Nanobody recognition of an Alicyclobacillus thioredoxin family protein

A surface built from loops and stretches of helix poses a mixed chemical problem. Its nonpolar side chains invite burial, but a partner that covers them also strips water from neighbouring hydroxyls, amides and backbone groups, which then need new hydrogen bonds. A nanobody faced such a site on a thioredoxin family protein from Alicyclobacillus. All structures and binding effects described here were computed, not measured.

Target sequence: MLEEVEDSELQERLWKTDGPLVVFFHTPLCGTCKVGRKMLTVALAALPEVPSVACNLNAMPHWAQDWQISSVPCLLVVERLKVVERVYAFESAGHLFRVLQPYCS

Starting nanobody: QVQLVESGGGLVQAGGSLRLSCAASGFTIRIANMYWYRQAPGKEREWVAAIDESSSEIRYADSVKGRFTISRDNAKNTVYLQMNSLKPEDTAVYYCNVEAYGGGGTVRLYWGQGTQVTVSA

Backbone model:
């Protein structure tokens, strides 16, 4: 389940999560983001539970600078405050499954 | 080069009105989604209003519904925010934001530098 969080909760999750955190960046009217969210939801449902959140990048634009995000949709895997995966071309739920599978316990 | 320039901010008494403008250059707004966001001191930036490329989908945050109107003028490459019945809690820096299609299934995000709106009691 991909919970929508605001910037303050994202920061709290980054400090509290002991392993990888999946972060999906989107914006309200982005049509391709809606498609990407569906693909990601399917991929996450086929995987062991991994901490994951959705974030409106335009409400937290400092992350665009900090993590060098230039477009949406964007999927990151963040571990110890470092980006360890970055995906702009979602392609399919199968692709996202393969990208995320190494990070599931 | 994409550039967004906001204008029209200032000091106004509660109950007053302001019209913000966001002039775009380096791309046509005809094919872009346009947004207004705002950020009050000590607060997180929040979404205010959105208008899609055809003006067929227009949305507002609950806190501004009925008072604010977003519009676009494609001939002037400009988007507007008409703000009526202003309240002190509307005090913030207002930012224009655009989503421009960048190919490959993604949209690119651009911001203006913001314009200050201050509403006095």
């Amino acid at each position: 389940m991909l919970e929508e969080v605001e910037d303050s909760e994202l920061q709290e999750r980054l400090w509290k999560t002991d392993g990888p955190l999946v972060v999906f960046f989107h914006t309200p009217l982005c049509g391709t983001c809606k498609v990407g969210r569906k693909m990601l939801t399917v991929a996450l449902a086929a995987l062991p539970e991994v901490p994951s959140v959705a974030c409106n990048l335009n409400a937290m634009p400092h992350w665009a600078q900090d993590w060098q995000i230039s477009s949406v949709p964007c999927l990151l895997v963040v571990e110890r405050l470092k980006v360890v995966e970055r995906v702009y071309a979602f392609e399919s739920a199968g692709h996202l499954f393969r990208v995320l599978q190494p990070y599931c316990s | 080069q994409v550039q967004l320039v906001e204008s029209g901010g200032g000091l106004v008494q509660a109950g007053g009105s302001l019209r913000l403008s966001c002039a775009a250059s380096g791309f046509t707004i005809r094919i872009a989604n346009m947004y207004w966001y705002r950020q009050a001191p000590g607060k997180e930036r929040e979404w205010v209003a959105a208008i899609d490329e055809s003006s067929s989908e227009i949305r507002y945050a609950d806190s501004v519904k009925g008072r604010f109107t977003i519009s676009r003028d494609n001939a002037k490459n400009t988007v507007y925010l008409q703000m009526n019945s202003l309240k002190p809690e509307d005090t913030a820096v207002y930012y224009c934001n655009v989503e421009a299609y960048g190919g490959g299934g993604t949209v690119r995000l651009y911001w203006g530098q913001g314009t200050q709106v201050t509403v006095s009691a």

Numbering is sequential along each chain and follows no antibody scheme. In the starting model, binder residues N33, Y35, A50, E57 and R59 surrounded the target's L29. The third binding loop, CDR3, ran past target S71 and V72, while the framework reached target S8, N56, N58 and P61. Each mutant was made from the best design so far, called the reference, and compared with it.

The G104Y/L109P mutant was predicted to engage the target far less strongly than the reference did. Binder G104 had made no lasting contact, whereas L109 had rested against target T27, L57 and V72. Proline has less reach than leucine and no backbone NH, but the mutant could not be placed reliably, and neither edit could be singled out.

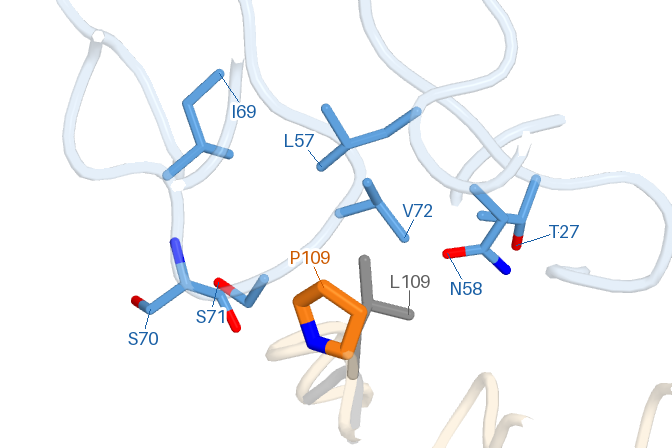
L109P overlaid on the reference pose near target T27, L57 and V72, with the old side chain gray, the new one orange and target residues blue. The close-ups each come from a single predicted structure, whose polar contacts are dashed; only those that persist from model to model count as bonds in the text.

Between N33L/N97R/G105D and the reference, the computed advantage lay heavily with the reference. All three original residues had formed hydrogen bonds: N33 to the target's L29 backbone, N97 to its N58, and the backbone of G105 to its T32. No dependable complex emerged, so lost polar partners and crowding by larger, charged side chains remained only plausible causes.

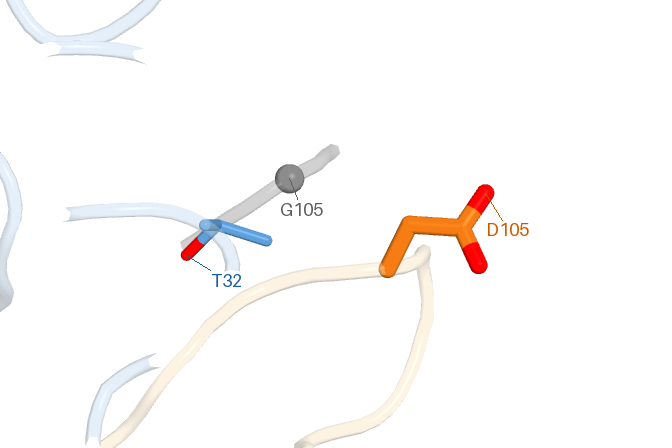
G105D superimposed on the reference pose beside target T32.

G102A/V107L merited a look because it sharply impaired predicted binding. Binder G102 had no regular partner, while V107 had lain against target V72 and paired with it backbone to backbone. Leucine can make the same backbone bond, and with the mutant's position uncertain, the contacts did not explain so large a loss.

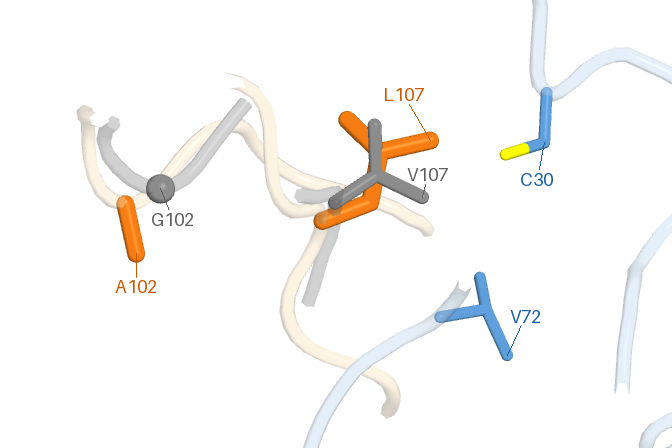
V107L and G102A, shown with target C30 and V72.

The model estimated that V107L/L109P greatly diminished binding. Both edits altered side chains that had touched target V72. Reshaping them together may have disturbed the seating of CDR3 in this background, although there was no trustworthy structure to confirm it.

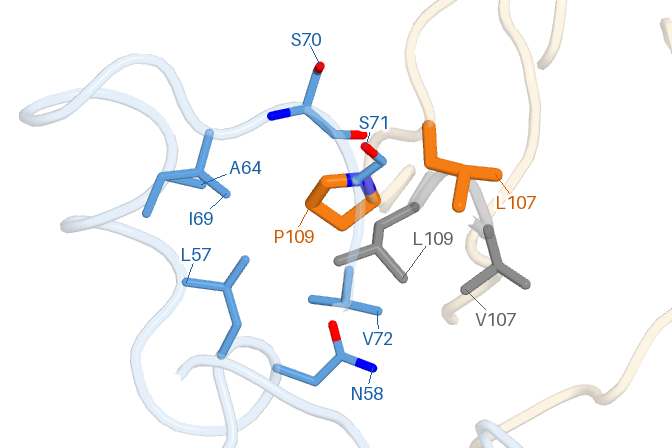
V107L and L109P overlaid on the reference pose near target L57, S70, S71 and V72.

Against the reference, Y35V/E57D/R108W likely lost on binding, and its modelled placement was unsure. Binder Y35 had covered target P28 and L29 and hydrogen-bonded to the L29 backbone, a double role that valine cannot fill. The other edits shortened a side chain lying on L29 and put a bulky ring where arginine had grazed target S70 and S71, so either could have contributed.

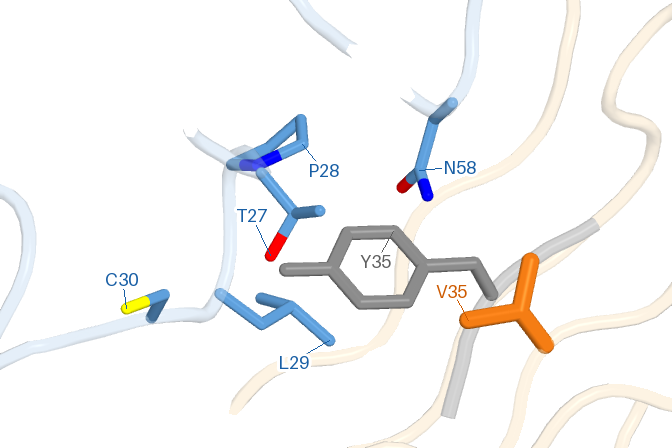
Y35V beside target T27, P28, L29 and C30.

E57D/V107K/L109S was predicted to be a severe setback. Besides shortening binder E57, it replaced two hydrocarbon side chains on target V72 with a charged one and a small polar one. Both favor water over a nonpolar patch, which suggested a cause, though the mutant's contacts could not be assigned.

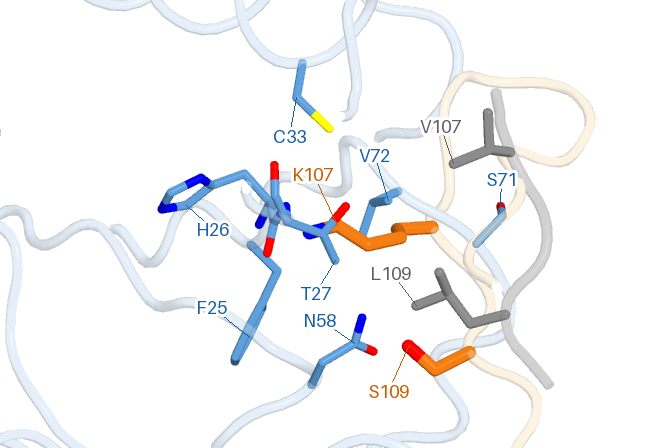
L109S and V107K laid over the reference pose near target T27, S71 and V72.

The I51V/L109R mutant was expected to engage the target much more weakly than the reference did, and it found no convincing orientation. Binder I51 had only brushed target L29. Arginine at 109 seemed the likelier difficulty, since it would bring a long, charged group among target T27, L57 and V72, but the edits were not separated.

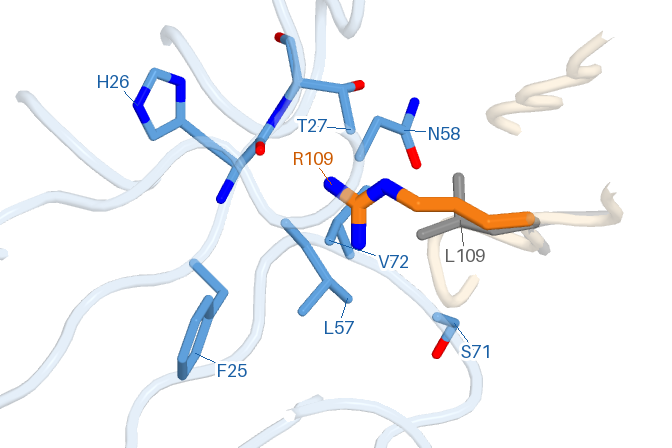
L109R superimposed on the reference pose among target T27, L57 and V72.

Y35S/R108P against the reference came out strongly in the reference's favor in the calculation. Serine kept a hydroxyl at binder position 35, but lacked the ring that had covered target P28 and carried that hydroxyl to the L29 backbone. Proline at 108, where contact had been marginal, may also have distorted CDR3. The new geometry remained unresolved.

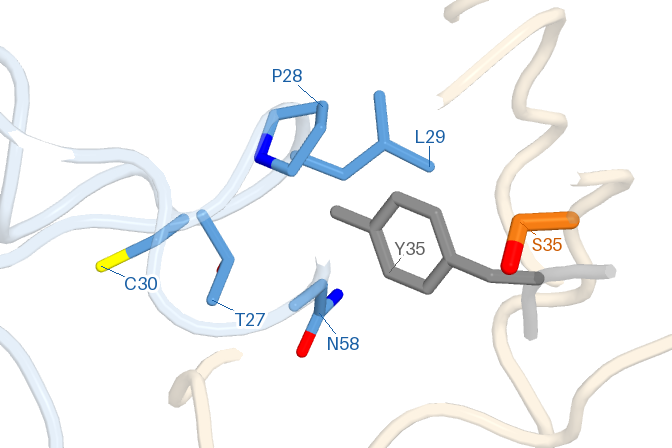
Y35S with target P28, L29 and their neighbours.

A32K/G104Y merited a look because it greatly improved predicted binding. Neither original residue had held a steady contact, and afterwards K32 still had none while Y104 only grazed target Y88. Elsewhere, binder Y35 gained a hydrogen bond to target T27, Y37 gained one to target N58, and E44 settled against target D7. The benefit may therefore have been indirect, through loop shape or overall seating, and it could not be assigned to one edit. This mutant became the reference.

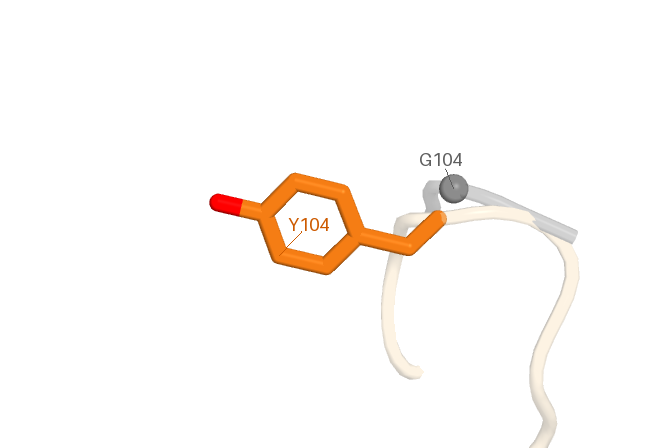
G104Y, with no target residue near enough to be drawn.

The model estimated that Y35F/E57G/R108M reduced binding by a wide margin. Phenylalanine still covered target P28 and L29 but, lacking the hydroxyl, lost the bonds to T27 and the L29 backbone. Glycine gave up the contact with L29, and methionine only skimmed target S70, where arginine had rested. Hydrogen bonds from binder Y37 to target N58 and from binder R59 to the target's P28 backbone also vanished. The result suggested that covering this loop without satisfying its polar groups was costly, although the hydroxyl was not tested alone.

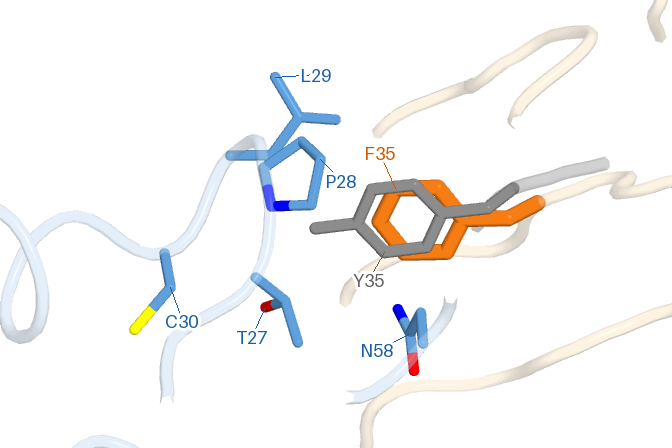
Y35F next to target T27, P28 and L29.

Against the reference, Y35T/E99K was predicted to lose heavily. Binder Y35 and E99 had both hydrogen-bonded to target T27. Threonine was probably too short to stand in for tyrosine, and lysine replaced an acceptor with a donor of opposite charge. No reliable arrangement was obtained for the mutant.

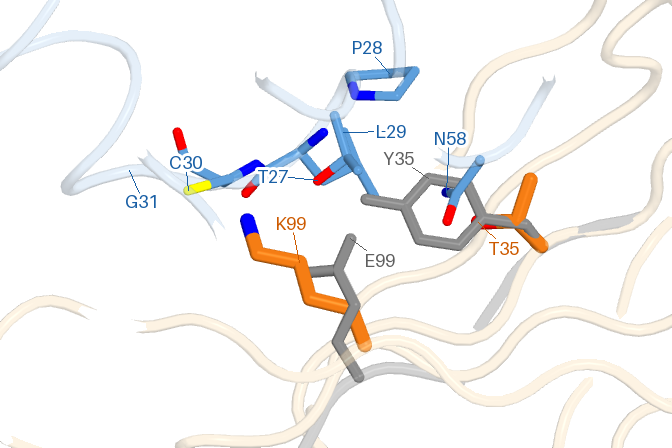
Y35T and E99K overlaid on the reference pose near target T27, P28, L29 and N58.

G102A/V107L/L109P was computed to be an improvement, and it became the reference. A102 made no steady contact. L107 kept the backbone pairing with target V72 and reached target C30, a nonpolar partner suited to leucine. P109 surrendered the old side chain's packing and a backbone bond to target S70, retaining only glancing contacts. Binder W47, E99 and Y104 gained packing against target P28, T27 and A89, respectively, while the bonds from Y35 to target T27 and Y37 to target N58 disappeared, as did the contact of W111 with target L57.

All three edits had appeared in unfavorable mutants of the starting design. Their effect evidently depended on context, perhaps because the loop settled differently when they came together alongside K32 and Y104.

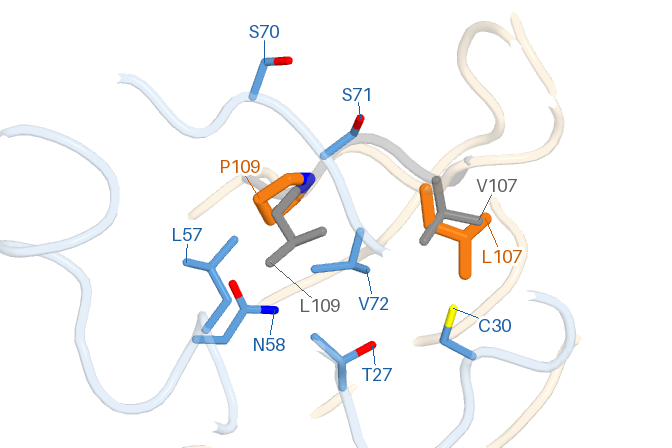
L109P and V107L with target C30, S70, S71 and V72.

The I51V/T106Y mutant engaged the target far less strongly in the model than the reference did. Binder position 51 stayed at the fringe of target L29. T106 had hydrogen-bonded to target S71 and fitted against V72 and P73. Tyrosine kept P73 but traded the other two for packing and a backbone hydrogen bond at target Y88. Binder Y104 lost its hold on target A89, although E99 gained a bond to target N58. The new contacts apparently did not compensate for the small residue's close fit.

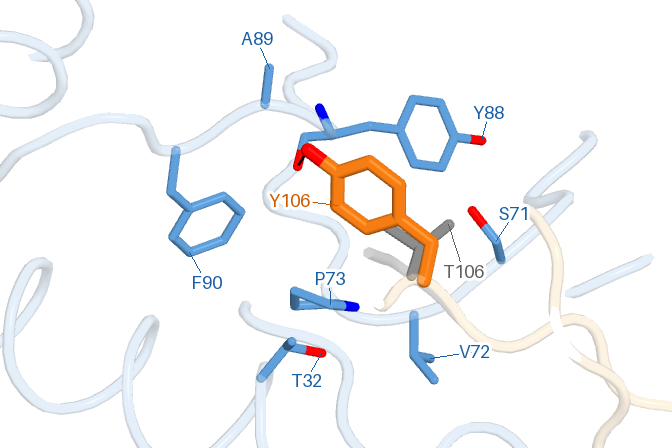
T106Y among target S71, V72, P73, Y88 and A89.

Between E57D/Y104G and the reference, the predicted advantage went to the reference. Aspartate still touched target L29 but, being one methylene shorter, lost the salt bridge that glutamate had by then formed with target K34. Glycine removed the contact with target A89, and binder T106 slipped off target P73, while E99 again gained a bond to target N58. Either edit could have accounted for the decline.

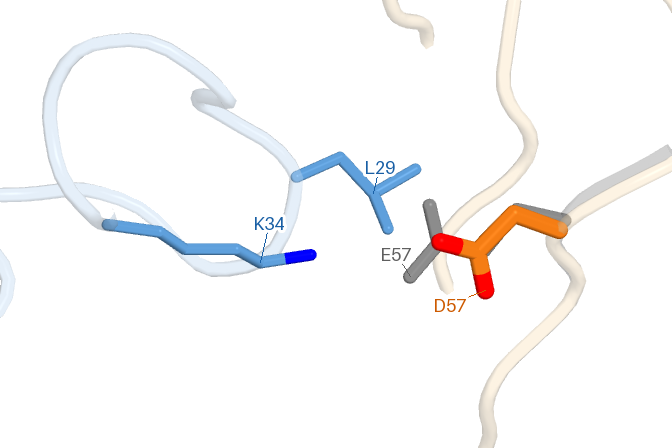
E57D beside target L29 and K34.

R59P/E99D/P109T deserved attention because it severely weakened computed binding. Binder R59 had lain on target L29 and hydrogen-bonded to the P28 backbone, a bond that proline cannot donate. Aspartate shortened the side chain that had reached target T27, while P109 had offered little contact to lose. With no credible complex, the loss could not be apportioned.

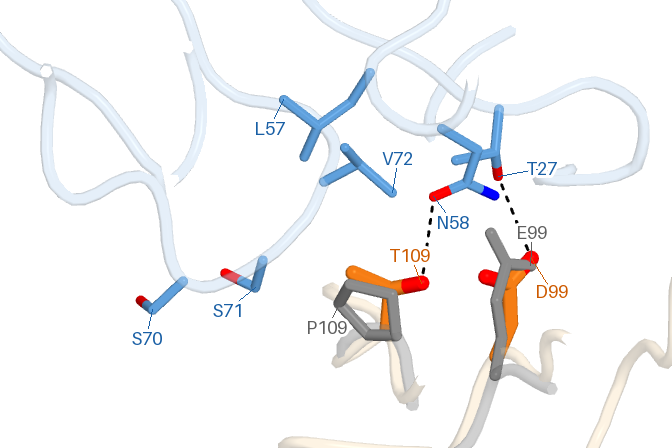
E99D and P109T near target T27, N58, S70 and S71.

The model estimated that N97T/L107G greatly lowered binding, and it left the mutant's placement in doubt. Binder N97 had hydrogen-bonded to target N58, which threonine may not have reached. Glycine removed the side chain lying on target C30 and probably loosened the backbone paired with V72.

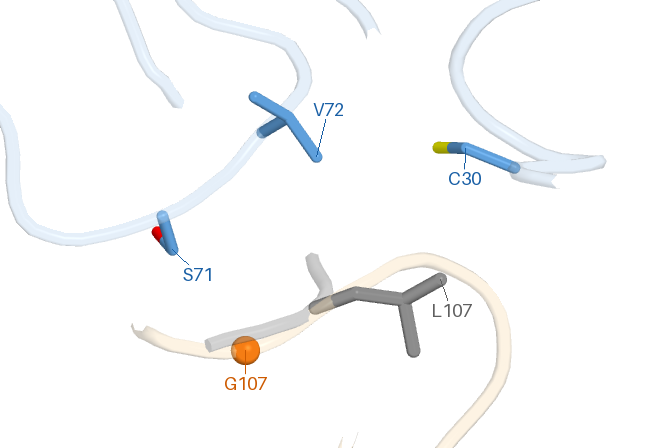
L107G laid over the reference pose near target C30, S71 and V72.

Against the reference, Y101P/G103P likely won on predicted binding, and both edits were kept. Neither position held a steady target contact before or after, but the nearby binder Y104 now lay against target Y88 as well as A89. Because proline restricts backbone rotation, the pair may have held CDR3 in a shape that presented this ring well.

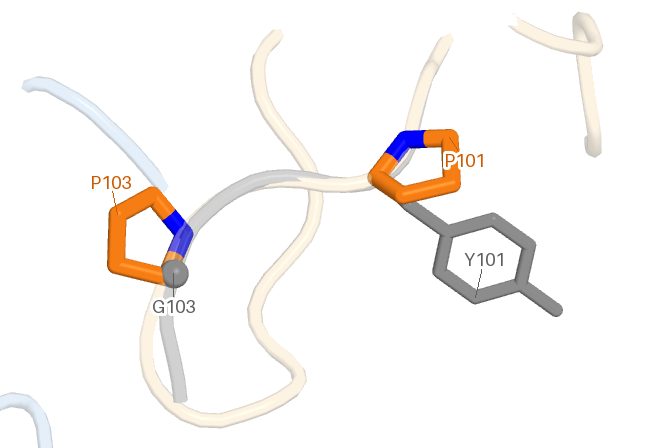
Y101P and G103P, with no target residue close enough to appear.

That mutant was the best design overall, with a confidently modelled interface and far better predicted binding than the start. It carried A32K, Y101P, G102A, G103P, G104Y, V107L and L109P.

Final nanobody: QVQLVESGGGLVQAGGSLRLSCAASGFTIRIKNMYWYRQAPGKEREWVAAIDESSSEIRYADSVKGRFTISRDNAKNTVYLQMNSLKPEDTAVYYCNVEAPAPYGTLRPYWGQGTQVTVSA

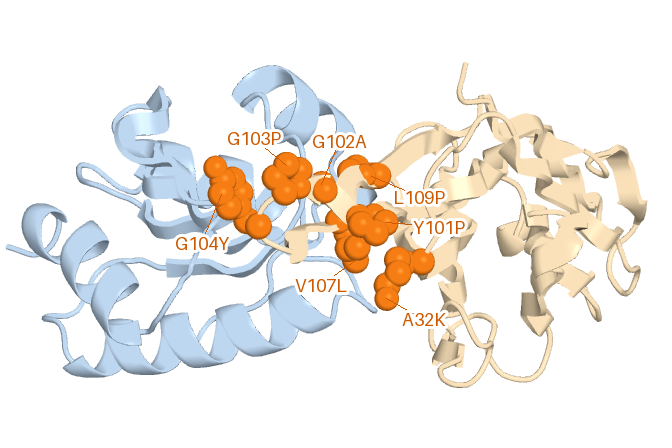
The whole final complex, with the target pale blue, the binder pale orange and side chains that differ from the start as orange spheres.

The predictions favored a binder that enclosed target P28 and L29 while hydrogen-bonding to their backbone. On the binder, that meant tyrosine at 35, asparagine at 33 and arginine at 59, with a glutamate at 57 long enough to reach target K34. Binder N97 and E99 supplied polar partners for target N58 and T27, and the unedited framework residues Y37, E44, R45, W47 and W111 completed the surface. In CDR3, the favored combination was an aromatic ring at 104 against target Y88 and A89, a small hydroxyl side chain at 106 for target S71, and an aliphatic residue at 107 paired with target V72, all preceded by a proline-stiffened segment.

The predictions disfavored mutants that replaced Y35, shortened E57 or E99, enlarged T106, stripped position 107 of its side chain, or put positive charge at 97, 99, 107 or 109. Because edits always came in groups, these preferences were inferences about combinations. Leucine at 107 and proline at 109, in particular, were favored only together and in the company of K32, A102 and Y104.